The starting design is a 91-residue minibinder that lays its four strands and nearby loops against its target, a HEPN domain-containing protein from Actinomycetes. Every structure and binding effect described here is computed, not measured.

Target sequence: MEEAEDRLSLPRPRWANAEIAVWGGASEDDLALAGGYLRVAETAARHWIAHGPDDRMPLPILYNYRHSIELSLKWLIRKAAQCALREGYTGEEDLSPDQLDKRLRTHNITRLADCLNRYLALLDLPKVEQRIDPESWSQLNWLDSEDATGETYRYAVVGHGAGRAPARPVQQNVNFYEQVNELHKLAHLLWGGYSAHLGEYENWQIEYMEAMDTAGY

Starting binder: MKEKIKELYLKEFGDRLDFLDVSEAEEGDKTAINVFFLLKDLPDASFFVNFIFDPSGRLVKYRPAIEGEQDFADEEARIDKLIELVEELSQ

Modelled complex:
Amino acid sequence: MEEAEDRLSLPRPRWANAEIAVWGGASEDDLALAGGYLRVAETAARHWIAHGPDDRMPLPILYNYRHSIELSLKWLIRKAAQCALREGYTGEEDLSPDQLDKRLRTHNITRLADCLNRYLALLDLPKVEQRIDPESWSQLNWLDSEDATGETYRYAVVGHGAGRAPARPVQQNVNFYEQVNELHKLAHLLWGGYSAHLGEYENWQIEYMEAMDTAGY
Amino acid sequence: MKEKIKELYLKEFGDRLDFLDVSEAEEGDKTAINVFFLLKDLPDASFFVNFIFDPSGRLVKYRPAIEGEQDFADEEARIDKLIELVEELSQ
């Protein structure tokens, strides 16, 4: 006989106002959401290790890492485009926000990584920083090979039309510990490292433009 | 070649196009041309074709991809037609 509670029973919060969540508003962006998905993935991975394996958890955990990576890439692309426009980009590709909204309507990691590479190359950065570092690039291509459309970690059956098929037709033993560590490293680098780097670059651009404006240029 | 491919996709999909992006990148000694597009009548889908050309301009590899949950038989047929035209142009 199985008994289940009809609601979650959580311990009372130890901190003031910890019962309240706040979301939305003008400051909410894909980077903030990417940080949230990264934190959920890490928290669930730590739980999985600490409380013994539960084979139902790995795919959702990997999905949360993948989604964090996708959102981080989209934020980085928008930021790089903003920086390129700020420094006078007049090339053929339309970097306007409306066009970026359409260009970024994809879950494909490699297409997003290619886009980021193109936009980093537009910036006045050292050459090595004008592209995604080789290790991250390799990990992004690996992730895309595992799940090109964002469906593989979410559904038992994927694809469309005549191509619909089981996502994982053969039972496999997976080194989940290793995959989580690799995805966490990648997700954290994009979310925290690359975002901080482009933020510093943007701050430099703004300070430079203000200095030129004050001097009368 | 990039402009020719863009014209082929504009002609084939016409007023259905919500968005079309044709980009070019280097892959070693080869050239990649990537087509990404959205259709007004299929707002939850996106379409991608990667074309790889050797240094002489010959098409040596292509890879279509579609994101979405609908049946895309017509769109797949049109994409296949355009891949054949791109191959012919590259000869």
């Amino acid at each position: 006989m199985e008994e289940a509670e009809d609601r979650l029973s959580l311990p009372r919060p130890r901190w003031a106002n910890a019962e309240i969540a706040v979301w939305g508003g003008a400051s909410e962006d894909d980077l903030a959401l990417a940080g949230g998905y990264l934190r959920v993935a890490e928290t669930a991975a730590r739980h999985w290790i600490a409380h013994g394996p539960d084979d139902r958890m790995p795919l959702p955990i990997l999905y949360n890492y993948r989604h964090s990576i996708e959102l981080s890439l989209k934020w980085l692309i928008r930021k790089a485009a903003q920086c390129a426009l700020r420094e006078g980009y007049t090339g053929e590709e339309d970097l306007s926000p409306d066009q970026l909204d359409k260009r970024l309507r994809t879950h494909n990691i490699t297409r997003l990584a290619d886009c980021l590479n193109r936009y980093l190359a537009l910036l006045d950065l050292p050459k090595v920083e004008q592209r995604i570092d080789p290790e991250s690039w390799s990990q992004l291509n690996w992730l895309d090979s595992e799940d090109a459309t964002g469906e593989t970690y979410r559904y038992a059956v994927v694809g469309h039309g005549a191509g619909r098929a089981p996502a994982r037709p053969v039972q496999q033993n997976v080194n989940f510990y290793e995959q989580v560590n690799e995805l966490h490293k990648l997700a954290h680098l994009l979310w925290g490292g690359y975002s901080a780097h482009l933020g510093e670059y943007e701050n430099w651009q703004i300070e430079y433009m203000e200095a030129m404006d004050t001097a009368g240029y | 070649m990039k402009e020719k491919i863009k014209e082929l996709y504009l002609k084939e999909f016409g007023d259905r196009l919500d968005f079309l992006d044709v980009s070019e990148a280097e892959e070693g000694d080869k050239t990649a041309i990537n087509v990404f597009f959205l259709l007004k009548d299929l707002p939850d889908a996106s379409f991608f074709v990667n074309f790889i050309f050797d240094p002489s301009g010959r098409l040596v590899k292509y890879r279509p991809a579609i994101e979405g949950e609908q049946d895309f038989a017509d769109e797949e047929a049109r994409i296949d037609k355009l891949i054949e035209l791109v191959e012919e142009l590259s000869q």

The binder's Phe19, Phe36, Leu38 and Phe48 rest along a largely basic stretch of the target that includes Lys102, Arg103, Arg105 and Arg111. Binder Asp18 forms a salt bridge with target Lys102, and Asp21 pairs with target Arg103 and Arg118. The binder's Glu67 hydrogen-bonds to the target loop bearing Thr106 and His107, while its Ile66 and Phe72 meet target His160.

All substitutions are in the binder. Each variant is built on and compared with the reference, the best design so far.

## Pro43

What does aspartate in place of Pro43 do? Predicted binding is about the same. This loop residue hydrogen-bonds to target Arg105 through its backbone, and the bond survives the change of side chain.

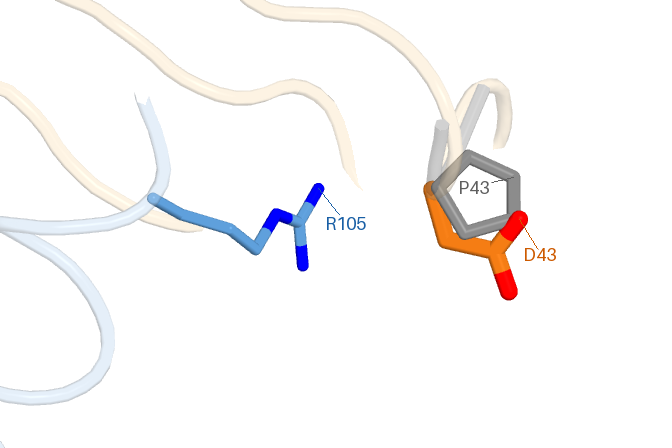
Aspartate (orange) in place of Pro43 (gray), with target Arg105 (blue). The close-ups each come from a single predicted structure, whose polar contacts are dashed; only those that persist from model to model count as bonds in the text.

## Phe19, Glu67, Gln70 and Phe72

How about histidine in place of both Phe19 and Phe72, leucine in place of Glu67 and asparagine in place of Gln70? Predicted binding is far weaker, and the variant cannot be placed reliably on the target. Leucine cannot make Glu67's hydrogen bonds to target Thr106 and His107, but any of the four substitutions could contribute.

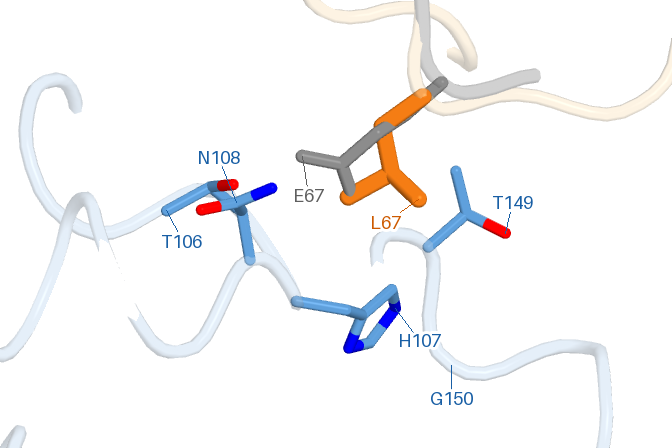
Leucine in place of Glu67, overlaid on the reference pose, with target Thr106, His107 and Thr149.

## Phe19

What happens with tyrosine in place of Phe19? Binding is predicted to weaken. Phe19, on the first strand, lies against target Gln99, Lys102 and Arg103. The added hydroxyl may fit poorly there, though the variant's position is too uncertain to tell.

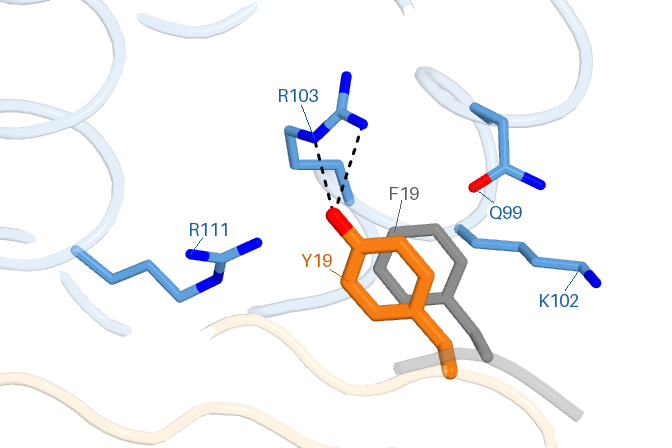
Tyrosine in place of Phe19, with target Gln99, Lys102, Arg103 and Arg111.

## Lys2

Does leucine in place of Lys2 matter? Predicted binding hardly moves. Neither side chain holds a lasting contact with the target from this spot in the first helix.

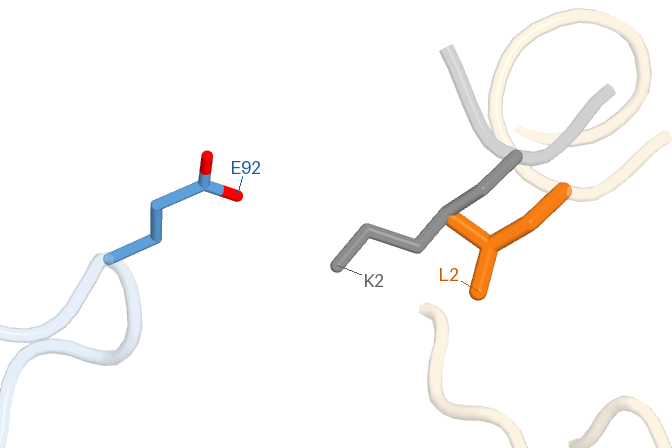
Leucine in place of Lys2, with target Glu92.

## Asp18, Ser46, Phe48 and Gly68

What follows from serine in place of Asp18, valine in place of both Ser46 and Phe48, and phenylalanine in place of Gly68? The result is much weaker predicted binding, with no dependable arrangement of the complex. Serine lacks the charge to pair with target Lys102, and valine lacks the ring that Phe48 rests on target Arg111. Both are plausible costs, but neither is isolated here.

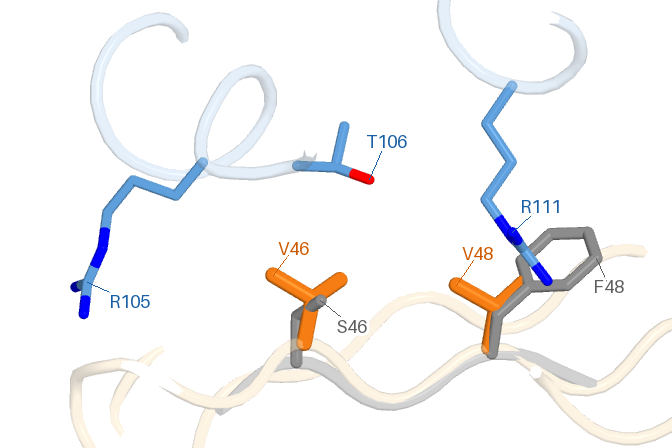
Valine in place of Phe48 and Ser46, overlaid on the reference pose, with target Arg105, Thr106 and Arg111.

## Lys2 again

And arginine in place of Lys2? Predicted binding stays roughly level. Arginine keeps the positive charge and only grazes target Glu92. Binder Asp18 loses its backbone hydrogen bond to target Lys102, at no apparent cost.

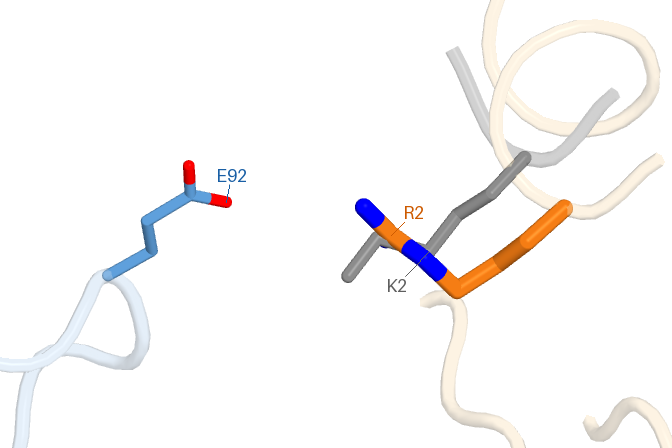
Arginine in place of Lys2, with target Glu92.

## Val49

What comes of isoleucine in place of Val49? Predicted binding is far stronger, and this variant becomes the reference. Neither residue, on the third strand, keeps contact with the target. Elsewhere, binder Ser23 gains a hydrogen bond to target Asp114 and binder Phe48 reaches target Thr110, while Asp18's backbone bond to target Lys102 goes. The extra carbon may adjust the binder's own packing and so seat its strands better, though the contacts cannot establish this.

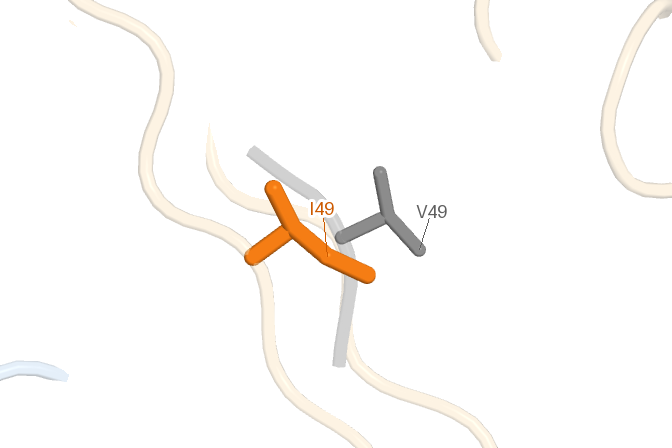
Isoleucine in place of Val49, with no target residue near enough to draw.

## Leu38, Asn50, Gly68 and Phe72

How does the binder fare with glutamate in place of Leu38, glutamine in place of both Asn50 and Phe72, and asparagine in place of Gly68? Its predicted binding weakens sharply, and its placement becomes uncertain. In the reference, Leu38 leans on target Lys102 and Arg105, and Phe72 on target His160. Glutamate might seem suited to basic neighbours, but lysine and arginine also have long hydrocarbon stems, which leucine may cover better. The other substitutions could matter as much.

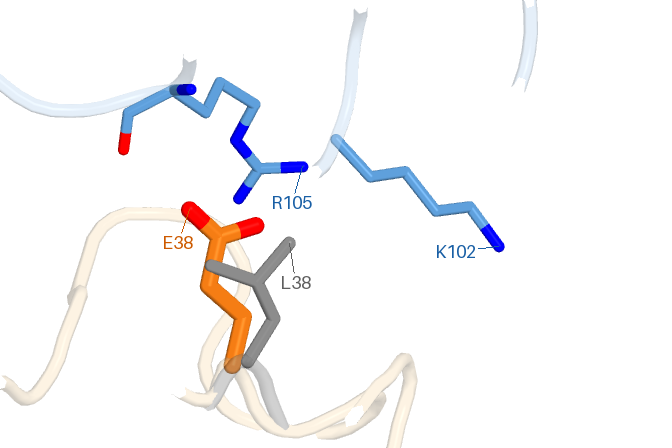
Glutamate in place of Leu38, overlaid on the reference pose, with target Lys102 and Arg105.

## Asp71

What about valine in place of Asp71? Predicted binding is far weaker. This loop aspartate merely brushes target Gly161, and valine makes no lasting contact. Yet binder Ser23 loses its bond to target Asp114, Phe48 leaves target Thr110, Asp21 stops resting against target Arg111, and Glu27 nears the like charge of Asp114. The loop may influence how the whole binder sits.

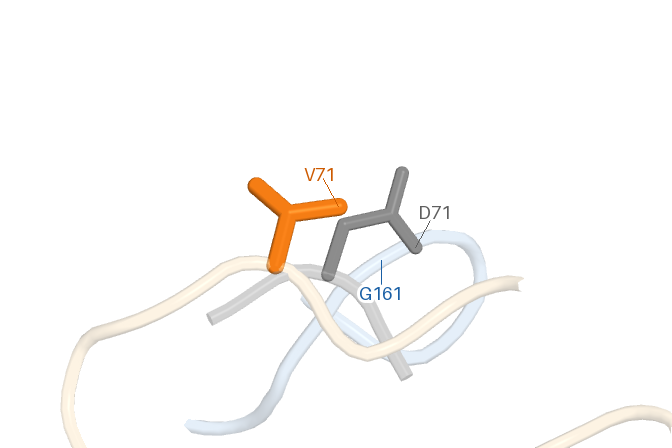
Valine in place of Asp71, with target Gly161.

## Phe19, Pro43, Leu85 and Glu87

What is the effect of leucine in place of Phe19, aspartate in place of Pro43, glutamate in place of Leu85 and lysine in place of Glu87? Predicted binding is stronger, so all four join Ile49 in the reference.

Leu19 still lies against target Lys102 and Arg103, though no longer Gln99. Asp43 keeps the backbone bond to target Arg105, and positions 85 and 87, in the second helix, stay off the interface. Binder Glu27 now meets target Trp137, and Ser46 bonds to the backbone of target Arg105. Asp21 loses its salt bridge to target Arg103, and Ser23 a hydrogen bond to target Arg118. No single substitution can take the credit.

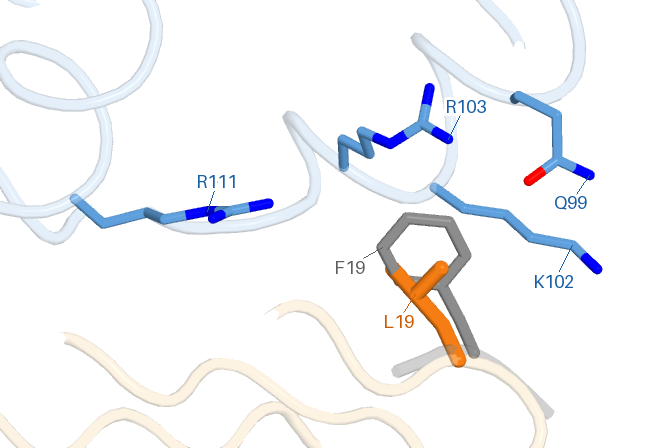
Leucine in place of Phe19, with target Gln99, Lys102, Arg103 and Arg111.

## Glu67

What does leucine in place of Glu67 do alone? It makes predicted binding much weaker. From the fourth strand, leucine still touches target Thr106 and His107, but the hydrogen bonds to both vanish, along with the contact with Thr149. Binder Phe36 also parts from target Thr106, and Ile66 from target His160. A new backbone bond from Gly68 to target His160 does not compensate, suggesting that Glu67's polar tip matters.

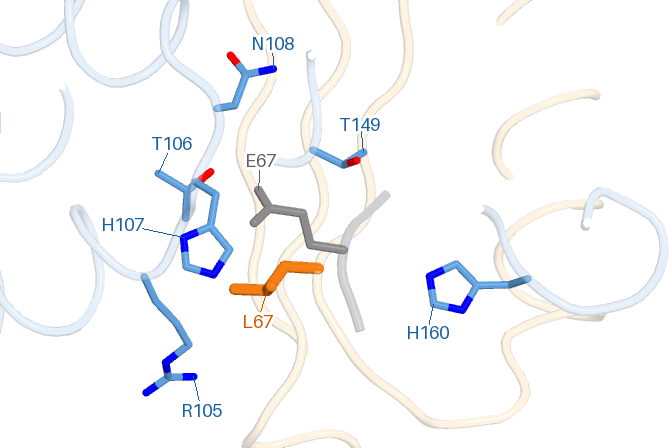
Leucine in place of Glu67, with target Thr106, His107, Thr149 and His160.

## Leu19, Asp21, Ala25 and Phe36

Where do tyrosine in place of both Leu19 and Asp21, lysine in place of Ala25 and aspartate in place of Phe36 lead? They give far weaker predicted binding and no trustworthy pose. Tyrosine cannot reproduce Asp21's salt bridges with target Arg111 and Arg118, and aspartate lacks the ring that Phe36 spreads over target Arg103, Thr106 and Arg111. These likely losses cannot be separated from the other changes.

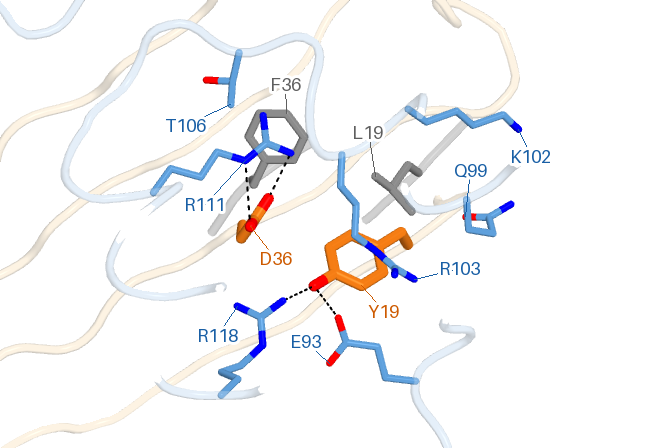
Aspartate in place of Phe36 and tyrosine in place of Leu19, with target Lys102, Arg103, Thr106 and Arg111.

## Asp21, Glu27, Phe48 and Ile66

What of asparagine in place of each of Asp21, Phe48 and Ile66, plus aspartate in place of Glu27? Predicted binding becomes much weaker. Asn21 offers target Arg111 a hydrogen bond where there were salt bridges, and the shorter Asp27 misses target Trp137. Asn48 only skims target Asn108 and Arg111, and Asn66 leaves target His160. New hydrogen bonds appear elsewhere, but seemingly cannot replace the lost charge pairing and packing.

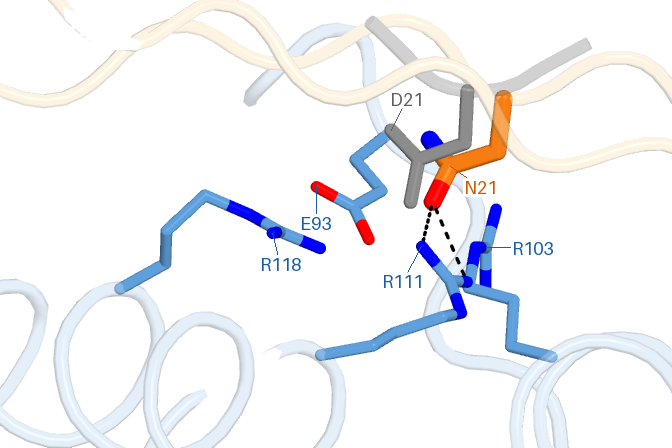
Asparagine in place of Asp21, with target Glu93, Arg103, Arg111 and Arg118.

## Phe48

How does alanine in place of Phe48 compare? Binding is predicted to be far weaker. The ring, on the third strand, covers target Asn108, Thr110 and Arg111, whereas a methyl group scarcely reaches that patch. Binder Asp21 also switches a salt bridge from target Arg118 to Arg103, and Ser46 loses its bond to target Arg105, so the ring may help position other contacts.

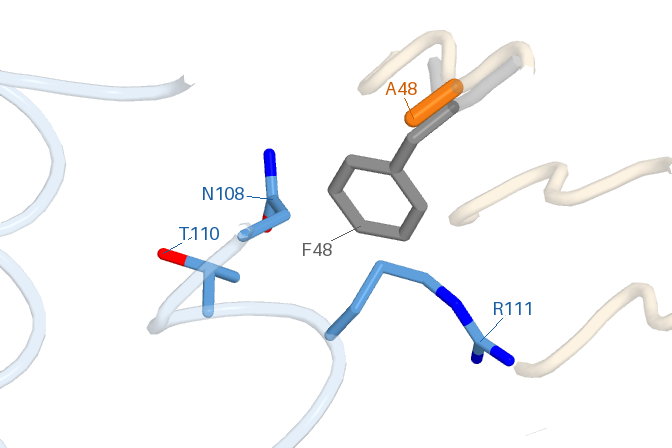
Alanine in place of Phe48, with target Asn108, Thr110 and Arg111.

## Phe48 again

And valine in place of Phe48? Predicted binding is weaker, though less so than with alanine. Valine holds on to target Asn108 but not Thr110 or Arg111, while other binder residues gain contacts with target Asn141, Ser145 and Ala148. The order of phenylalanine, valine and alanine suggests that this patch rewards a larger nonpolar surface.

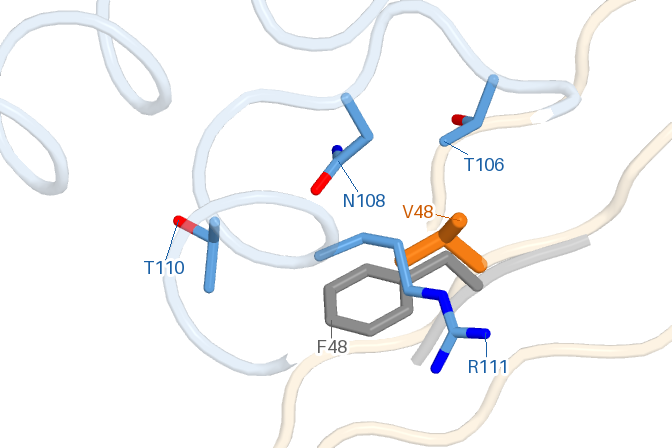
Valine in place of Phe48, with target Thr106, Asn108, Thr110 and Arg111.

## Pro64

What changes with arginine in place of Pro64? Predicted binding is essentially unchanged. Neither residue steadily engages the target from the fourth strand. Binder Gly68 gains a backbone bond to target His160 as Ser46 loses its bond to target Arg105, perhaps an even trade.

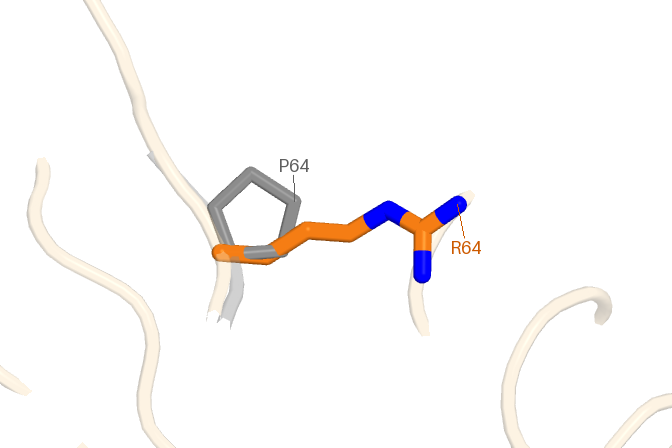
Arginine in place of Pro64, with no target residue near enough to draw.

## Arg63, Ile66, Glu67 and Glu76

What results from valine in place of both Arg63 and Ile66, with aspartate in place of both Glu67 and Glu76? Predicted binding weakens greatly. Val63 gives up arginine's hydrogen bond to target Thr110 and salt bridge with target Asp144. Asp67 still bonds to the backbone of target His107 but falls short of Thr106 and Thr149. Positions 66 and 76 keep their contacts, while Phe48 slips off target Thr110 and Arg111. The losses at 63 and 67 are likely causes, though neither is tested alone.

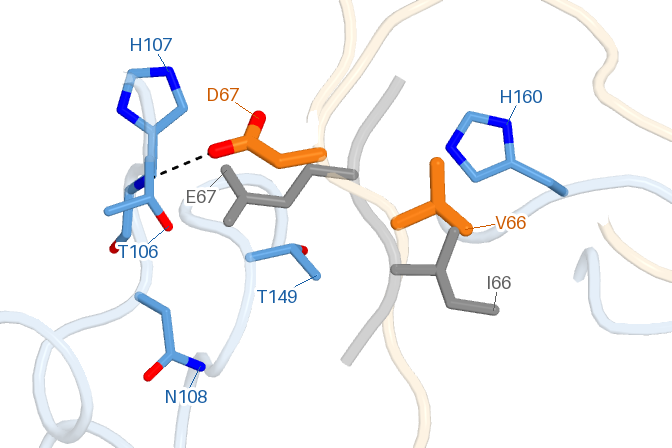
Aspartate in place of Glu67 and valine in place of Ile66, with target Thr106, His107, Thr149 and His160.

## Gln70

Does serine in place of Gln70 make a difference? Predicted binding remains much as it was. The loop glutamine only brushes target His160, so the shorter serine apparently has little to lose.

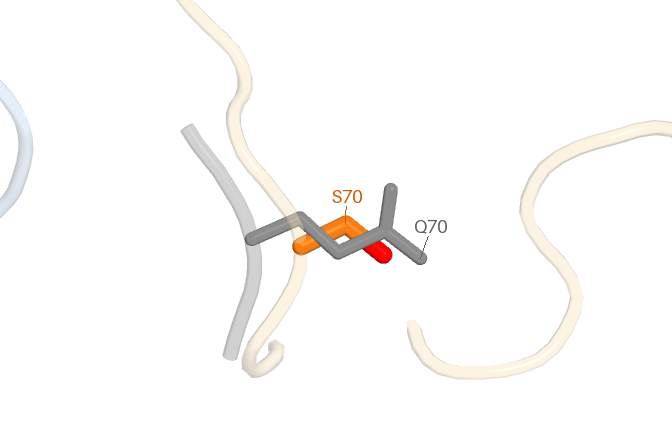
Serine in place of Gln70, with no target residue near enough to draw.

## What the target wants

The best design carries Ile49 together with Leu19, Asp43, Glu85 and Lys87. Its predicted binding is far stronger than the starting design's, and its interface is modelled with confidence.

Best binder: MKEKIKELYLKEFGDRLDLLDVSEAEEGDKTAINVFFLLKDLDDASFFINFIFDPSGRLVKYRPAIEGEQDFADEEARIDKLIEEVKELSQ

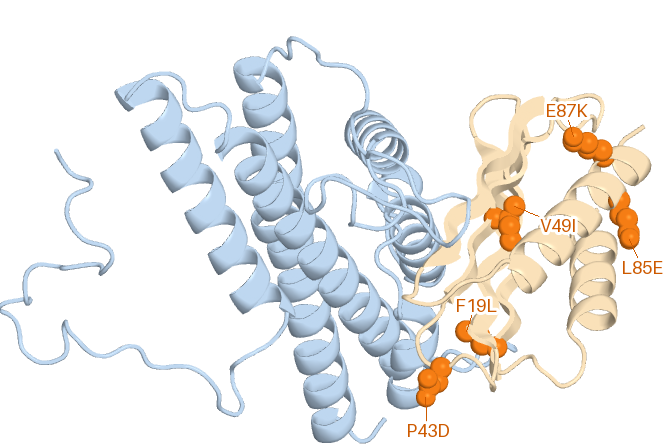
The final complex, with the target pale blue, the binder pale orange and side chains that differ from the start as orange spheres.

The predictions most clearly favor a large nonpolar side chain at binder position 48, against target Asn108, Thr110 and Arg111, and a glutamate at 67, bonding to target Thr106 and the His107 backbone. They also favor isoleucine over valine at 49 and aspartate over valine at 71, although both positions make little or no direct contact.

With less certainty, since the evidence comes from combined substitutions, they favor meeting the target's basic stretch with both nonpolar surface (Leu19, Phe36 and Leu38) and negative charge (Asp21). The same goes for binder Arg63 opposite target Asp144, and for Ile66 and Phe72 beside target His160. Binder positions 2, 43, 64 and 70 tolerate the substitutions tried.

The predictions argue against shrinking Phe48, placing leucine at 67 or tyrosine at 19, and turning several nonpolar interface residues polar at once.